# Editing a minibinder against an IclR family regulator

The surface covered by this binder was made mostly of loops, with prolines, a phenylalanine, a histidine and several glutamates on offer. It belonged to an IclR family transcriptional regulator from Burkholderiaceae, and the binder was a helical protein of 90 residues. All structures and outcomes here were computed, so they are plausible predictions that no experiment has checked.

Target sequence: MNPDTPDTTGTPSDDDTYLVPALERGLRVLELFNAREPVLTPNAIAQRLGLPRTTALRLVQTLHTLGYLERANRDRDYRLGARVMKLGFDYLSSLALTDIGTPVIERLRDETGFASHLVVRDGRDVVFVAKAWTHDSVMSAIKVNIGTRIPAHASVHGHVLLGDLDRAELEALFPEPMLPTYTPHTPRTAAEVHARAQKYAAEGYALSESSFEPGISVISAPVRDGSGLIVAAVTLTVARPFLEKSMLDQGLVGKVLKAAGELSERLNYRAPDPAATRD

Starting binder: SYFAEIFRRAGLSEEEREAFMAVMYEGLTEPNDEIFKRIYYGEATEEEIEELADSLAEAGSESSLTSLSEEELRELFLKVFREIYELARQ

The predicted pose of the binder on its target:
Amino acid sequence: MNPDTPDTTGTPSDDDTYLVPALERGLRVLELFNAREPVLTPNAIAQRLGLPRTTALRLVQTLHTLGYLERANRDRDYRLGARVMKLGFDYLSSLALTDIGTPVIERLRDETGFASHLVVRDGRDVVFVAKAWTHDSVMSAIKVNIGTRIPAHASVHGHVLLGDLDRAELEALFPEPMLPTYTPHTPRTAAEVHARAQKYAAEGYALSESSFEPGISVISAPVRDGSGLIVAAVTLTVARPFLEKSMLDQGLVGKVLKAAGELSERLNYRAPDPAATRD
Amino acid sequence: SYFAEIFRRAGLSEEEREAFMAVMYEGLTEPNDEIFKRIYYGEATEEEIEELADSLAEAGSESSLTSLSEEELRELFLKVFREIYELARQ
């Protein structure tokens, strides 16, 4: 039992019984840091996590000693230490997905002339795990790098990645009554996210034209593994507010689908036999 | 990028570019998207261009997204959408 964290749900599970509270809190400390808040004090950490100040200080000192936090410009300021990058790199290097997927999205970029990405879902976030940029994408500034996280509910990438979750799973993932809204096209509730994800799952791909960023169109298709579940998405990004007829005549959707299908086959996905699914 | 080129052709200052993009993020409603798409394809009428510019200028002036006045925003949107329209017809 974690005495320092109020139980607002009132329903422990078997997972809660085996939870080590100090480890959980230490990892939550690390998760507070991001590009918008790269530097925090122990006092700010204590406030954000609802911890006693002495508990937060001990966690920070431990993480600093282990190399997961480092001192920033002032003695009481901390930022993520370089050891965190090693964990991220080791994770990416262990993924067959990125080893197999990088050549696939590089070919997609070469065949289409547009920037391509491979993304995965981590809870409520989309994480970019591979990229194949064009000269134009480099010149239009750094938009997304490997490790960049964006909200899954507010991106076409996320809607594709959520495609095999049922309504109850989506409501558990997005329990708040209103989701943060970024454009008029951002789904505002778990029900709206589910409807969007189901639409794209039924179509087999998603196309977004300026819905989440003006002047950017995105084509995305799911990648499945041998379990049959979605494990990633292949994405083509076109720096145009809408796709022109000539781009569609080049078969961009078909090329994205082919890339996603090739990667899925290499991950041991076996598409259902159409005759068998007709019953 | 596409908008970077349009902004260059229209001669927008950095403040005007930031205002355009900020208001466009808020103004991506389905009715406005349909008019914007017709502008992009060179299929919009002048009345539709003016309607979209009016809608976005009003939305932008009612928000804290920019210091530009509604009239400045209208002129900005008209200038940009007319550039987009003319480019589409080349």

At the start, the binder's Phe3, Met24, Tyr25 and Leu28 gathered around the target's Pro214, while Tyr2, Phe36 and Tyr40 met its Pro241. Each step edited the best design so far, called the parent, and was judged against it. Throughout, residues numbered above 180 are the target's and the rest are the binder's.

Step 1. D33N/F36Q was tried, and modelled binding dropped sharply. In the parent's helix 3, Asp33 hydrogen-bonded to the target's His185, and Phe36 lay against Pro241 and Phe242. The variant could not be placed reliably on the target. Putting polar glutamine against two nonpolar rings was a plausible cause, although its effect could not be separated from that of Asn33. The parent stayed.

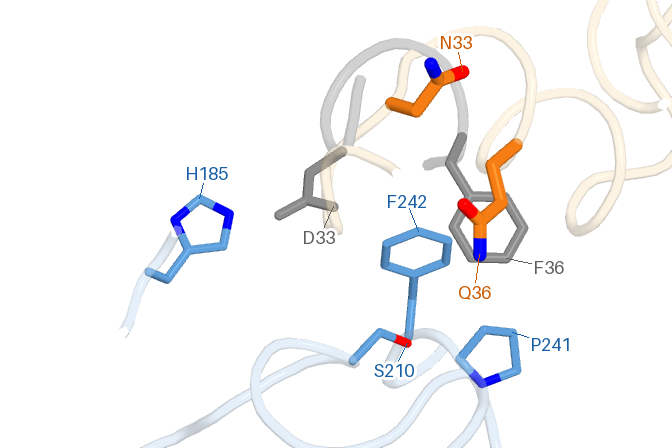
D33N/F36Q near the target's His185, Pro241 and Phe242, with old side chains in gray, new ones in orange and target residues in blue. Throughout, dashed lines are the polar contacts of just the one model drawn; some don't hold up in repeat predictions, and the text doesn't count them.

Step 2. Compared with the parent, the binder carrying M21N/Y40F showed a large loss of predicted affinity. Met21, in helix 2, had only grazed Pro214. Tyr40, in helix 3, had rested on Pro241, Phe242 and Glu244 and hydrogen-bonded to that glutamate. Phenylalanine keeps the ring but lacks the hydroxyl suited to such a bond, while Asn21 may have unsettled its helix. With no dependable pose to decide between them, both edits were dropped.

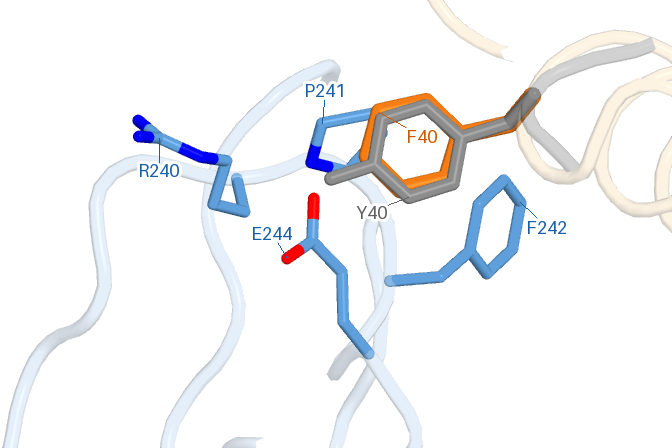
Y40F, overlaid on the parent's pose, with the target's Pro241, Phe242 and Glu244.

Step 3. E26K was predicted to make a better binder than the parent. Glu26, in helix 2, had just brushed Pro184, whereas Lys26 hydrogen-bonded to the backbone of Thr181. Lysine's long side chain can donate a hydrogen bond to a backbone carbonyl, which a charged glutamate cannot do, and this may explain the gain. The edit was carried forward.

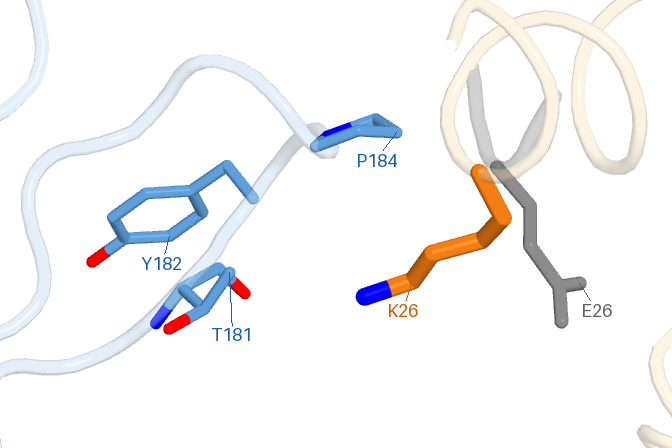
E26K beside the target's Thr181, Tyr182 and Pro184.

Step 4. L28H/T29Y/E30Q/F36W was expected to weaken binding greatly. In the loop before helix 3, Leu28 had touched Pro214 and hydrogen-bonded to His185 through its backbone, and Thr29 had leaned on Pro184. Glu30 had skimmed His185, and Phe36 had covered Pro241 and Phe242. Two new rings might have crowded the loop, but no trustworthy pose emerged and no single edit could be blamed. None was kept.

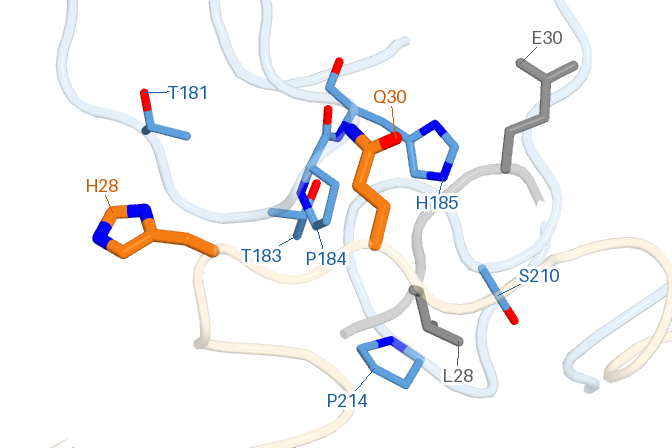
L28H and E30Q, overlaid on the parent's pose, near the target's Pro184, His185 and Pro214.

Step 5. After M24V/Y25W, computed affinity was much reduced. Both helix 2 positions had pressed against Pro214, with Tyr25 also lying along Glu213. Valine is shorter than methionine and less suited to a helix, and tryptophan is bulkier than tyrosine, so either could have spoiled the fit. The variant's position on the target was uncertain, and the parent stayed.

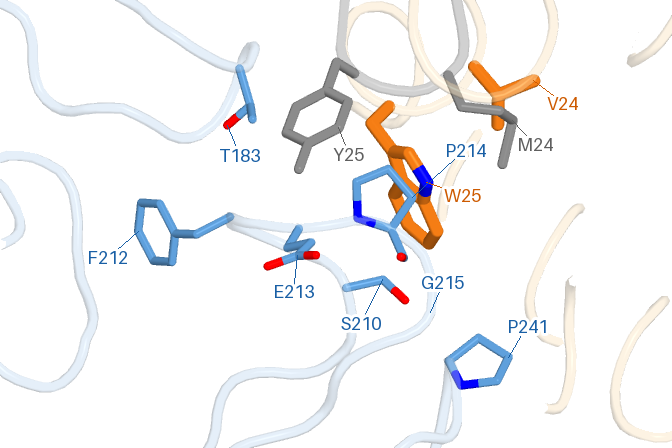
M24V/Y25W, overlaid on the parent's pose, around the target's Glu213 and Pro214.

Step 6. Y25R/L87Q was tried, and modelled binding rose. Where Tyr25 had simply rested on Glu213 and Pro214, Arg25 formed a salt bridge with the glutamate and still touched the proline. Arginine suits such a spot, with a nonpolar stem for packing and a positive tip for the acid. Position 87, in helix 5, had no lasting target contact before or after. The salt bridge was thus the likelier cause, though it was not tested alone. Both edits were kept.

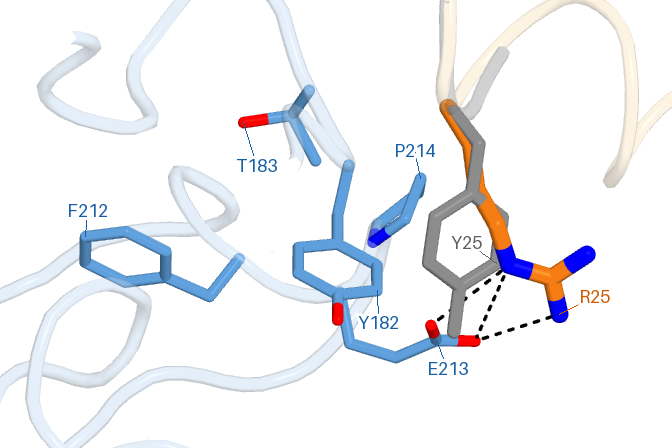
Y25R with the target's Glu213 and Pro214.

Step 7. Compared with the parent, the binder carrying Y2F/F3L showed essentially no change in predicted affinity. In helix 1, Phe2 kept Tyr2's contact with Pro241, added one with Arg240 and made a backbone-to-backbone hydrogen bond with Ala239. Leu3 sat on Pro214 and Gly215, as Phe3 had. This end of the binder seemed to tolerate conservative swaps, but the extra contacts brought no net gain, so the parent stayed.

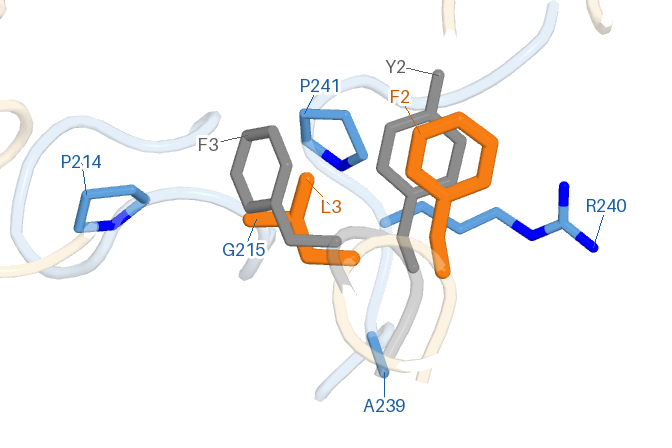
Y2F/F3L with the target's Pro214, Gly215, Ala239, Arg240 and Pro241.

Step 8. Y2M was predicted to leave the binder far poorer than the parent. Met2 still touched Pro241, but in helix 3 Tyr40 no longer packed against Glu244. Those modest changes did not fully explain so large a loss. Taken with step 7, the result suggested that a flat aromatic ring seats against the proline better than a flexible chain does. Tyr2 was retained.

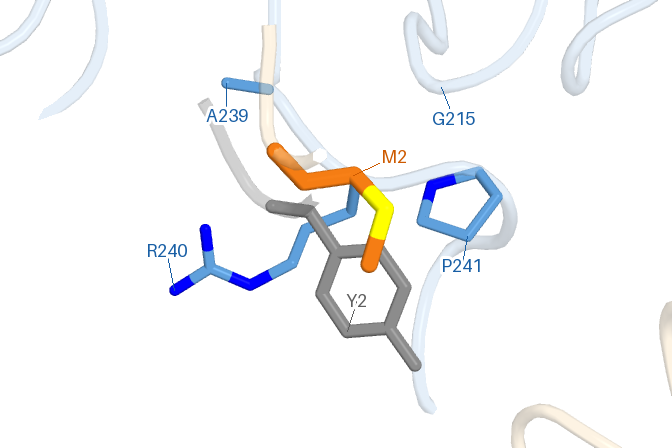
Y2M near the target's Ala239, Arg240 and Pro241.

Step 9. M21L/L28V/T29M/K37M was expected to weaken binding severely. Met21 by now lay against Pro214, Leu28 and Thr29 met His185, Pro214 and Pro184, and Lys37 in helix 3 formed a salt bridge with Glu209 while resting on Phe242. Methionine can mimic lysine's stem but not its charge, so the bridge could not survive. That was only one possible cause among four edits, and there was no credible pose to inspect. The parent stayed.

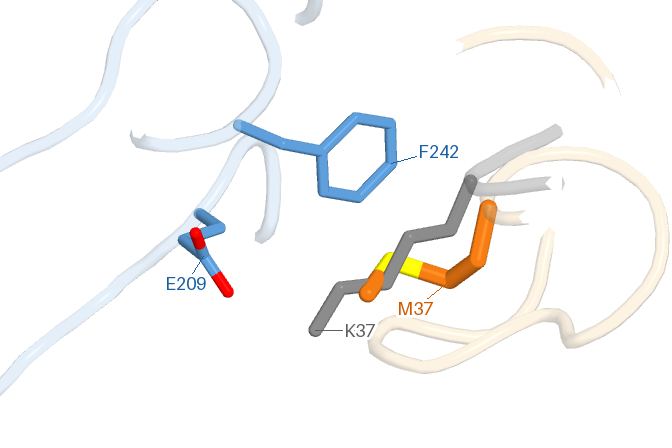
K37M, overlaid on the parent's pose, with the target's Glu209 and Phe242.

Step 10. After D33S, computed affinity was improved. Asp33's hydrogen bond to His185 disappeared, and Ser33 only brushed Phe242, so the contacts did not account for the gain. Perhaps it helped to remove a negative charge facing a patch with several glutamates. The bond was evidently dispensable, which made the loss of aspartate a less likely explanation for step 1. Ser33 joined the parent.

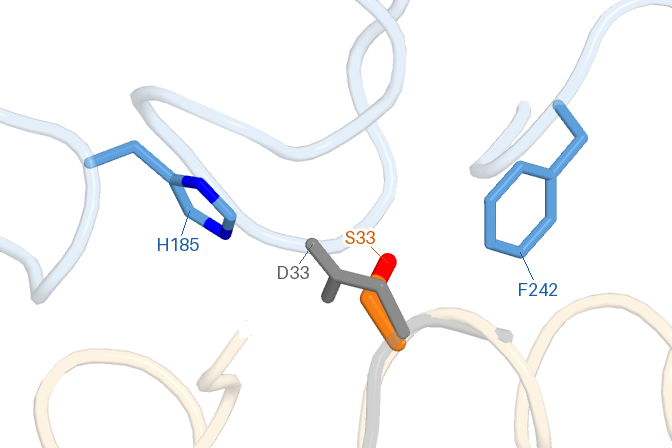
D33S with the target's His185 and Phe242.

Step 11. M21A/K37L/Y41F/E43K was tried, and modelled binding fell steeply. The edits shortened Met21 at Pro214, removed Lys37's charge opposite Glu209, and took away the Tyr41 hydroxyl that presumably made its hydrogen bond to the backbone of Leu243. Glu43, in the loop after helix 3, had held no consistent target contact. Losing two polar anchors together could explain why the variant found no convincing pose, but no edit was isolated. All were discarded.

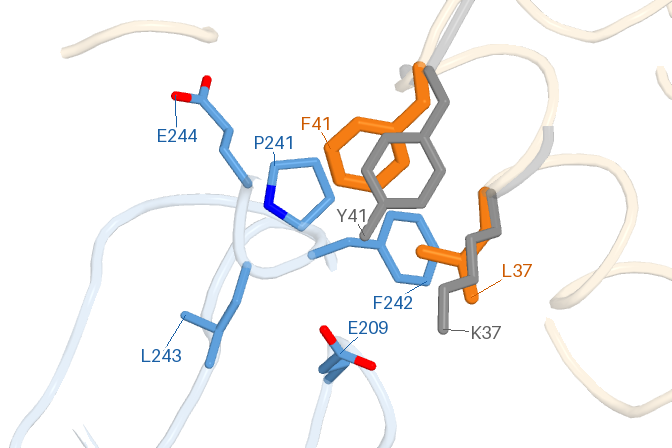
K37L and Y41F, overlaid on the parent's pose, with the target's Glu209, Phe242 and Leu243.

Step 12. Compared with the parent, the binder carrying L28N/E34Q/F36W/S61A showed a gain in predicted affinity. Asn28 kept the backbone hydrogen bond to His185 and added one to the backbone of Ser210, a natural partner for a small amide. Trp36 retained Pro241 and Phe242, and its larger ring also reached Ser210 and Pro214. Positions 34 and 61, in helices 3 and 4, made no sustained target contact either way. F36W had also appeared in step 4, so its value may depend on its neighbors, with Asn28 perhaps leaving it room. All four edits were kept and shared the credit.

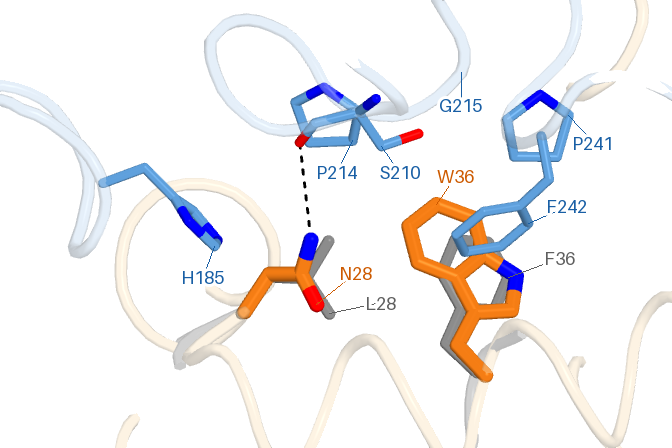
L28N and F36W among the target's His185, Ser210, Pro214, Pro241 and Phe242.

Step 13. Y2E/F3W/N28K/E30I was predicted to yield a much poorer binder than the parent. It put a charge where Tyr2 had met Pro241, enlarged Phe3 against Pro214 and Gly215, and replaced the Asn28 that bonded to Ser210. Glu30 had made only slight contact with His185. Losing the ring at position 2 echoed step 8, but with no reliable placement the cause remained open. The parent stayed.

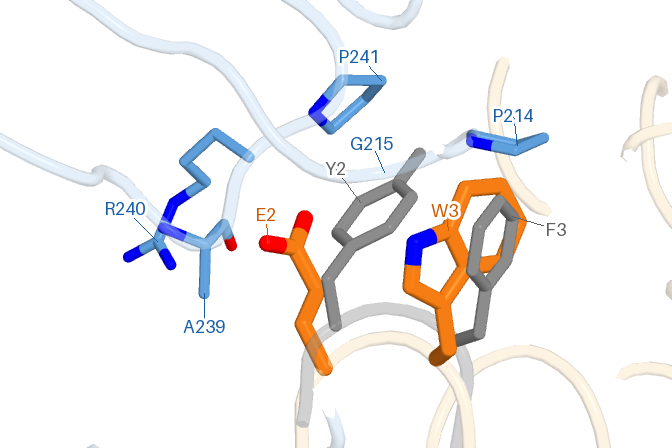
Y2E and F3W, overlaid on the parent's pose, near the target's Pro214, Gly215 and Pro241.

Step 14. R25F/N28L/W36Y/K37R was expected to weaken binding substantially. Phe25 could not form Arg25's salt bridge with Glu213, and Leu28 lacked the amide suited to Ser210. Tyr36 offered a smaller ring to Pro214, Pro241 and Phe242, while Arg37 kept the charge opposite Glu209 in a different shape. These changes may have added up, though the pose was too uncertain to tell. None was carried forward.

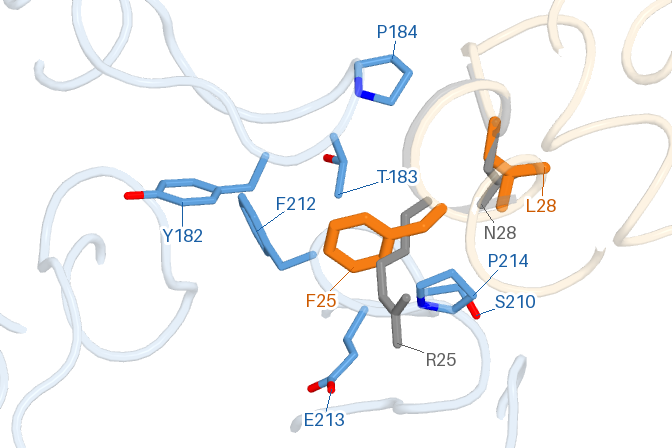
R25F and N28L near the target's Ser210, Glu213 and Pro214.

Step 15. After R25H, computed affinity was about unchanged. His25 hydrogen-bonded to Glu213 in place of the salt bridge and still lay on Pro214, although Met21 lost its contact with that proline. A polar partner for Glu213 seemed to be enough here, even without a full charge. With nothing gained, Arg25 stayed.

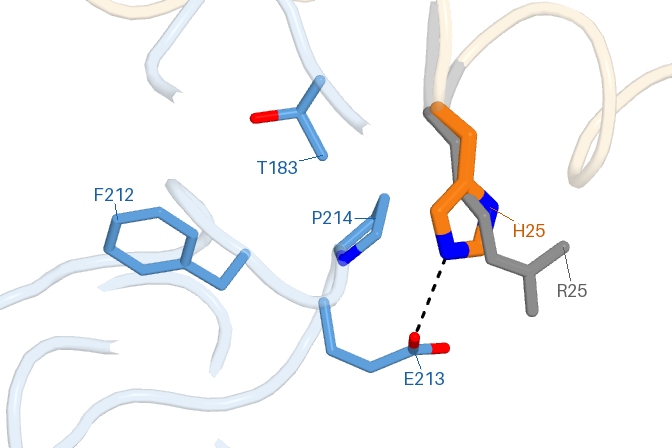
R25H with the target's Glu213 and Pro214.

The best design was the one from step 12, carrying Y25R/E26K/L28N/D33S/E34Q/F36W/S61A/L87Q. It was predicted to bind far better than the start, with a confidently modelled interface. In that model, the binder's Tyr41 also touched the target's Lys245, and Glu43 formed a salt bridge with it. Lys26's bond to Thr181 was no longer among the main contacts.

Final binder: SYFAEIFRRAGLSEEEREAFMAVMRKGNTEPNSQIWKRIYYGEATEEEIEELADSLAEAGAESSLTSLSEEELRELFLKVFREIYEQARQ

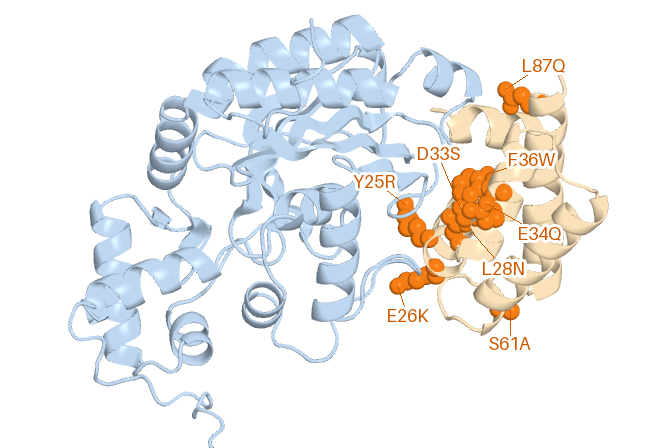
The whole final complex, with the target in pale blue, the binder in pale orange and side chains that differ from the start as orange spheres.

For this target, the predictions favored nonpolar cover over Pro214, Pro241 and Phe242. On the binder, that meant an aromatic ring at position 2, phenylalanine or possibly leucine at 3, methionines at 21 and 24, and tryptophan at 36 alongside Asn28. Around that core they favored polar partners: arginine or histidine at 25 for Glu213, Asn28 for the Ser210 backbone, Lys37 for Glu209, Tyr40 for Glu244 and Tyr41 for the Leu243 backbone. Lysine at 26 and serine at 33 were each preferred to the original acid.

The clearest thing to avoid was replacing the ring at position 2 with methionine. The predictions also disfavored variants with glutamine at 36, added bulk at 28 and 29, no charge at 37 or no hydroxyl at 40 or 41, although each of those warnings came from several edits made together.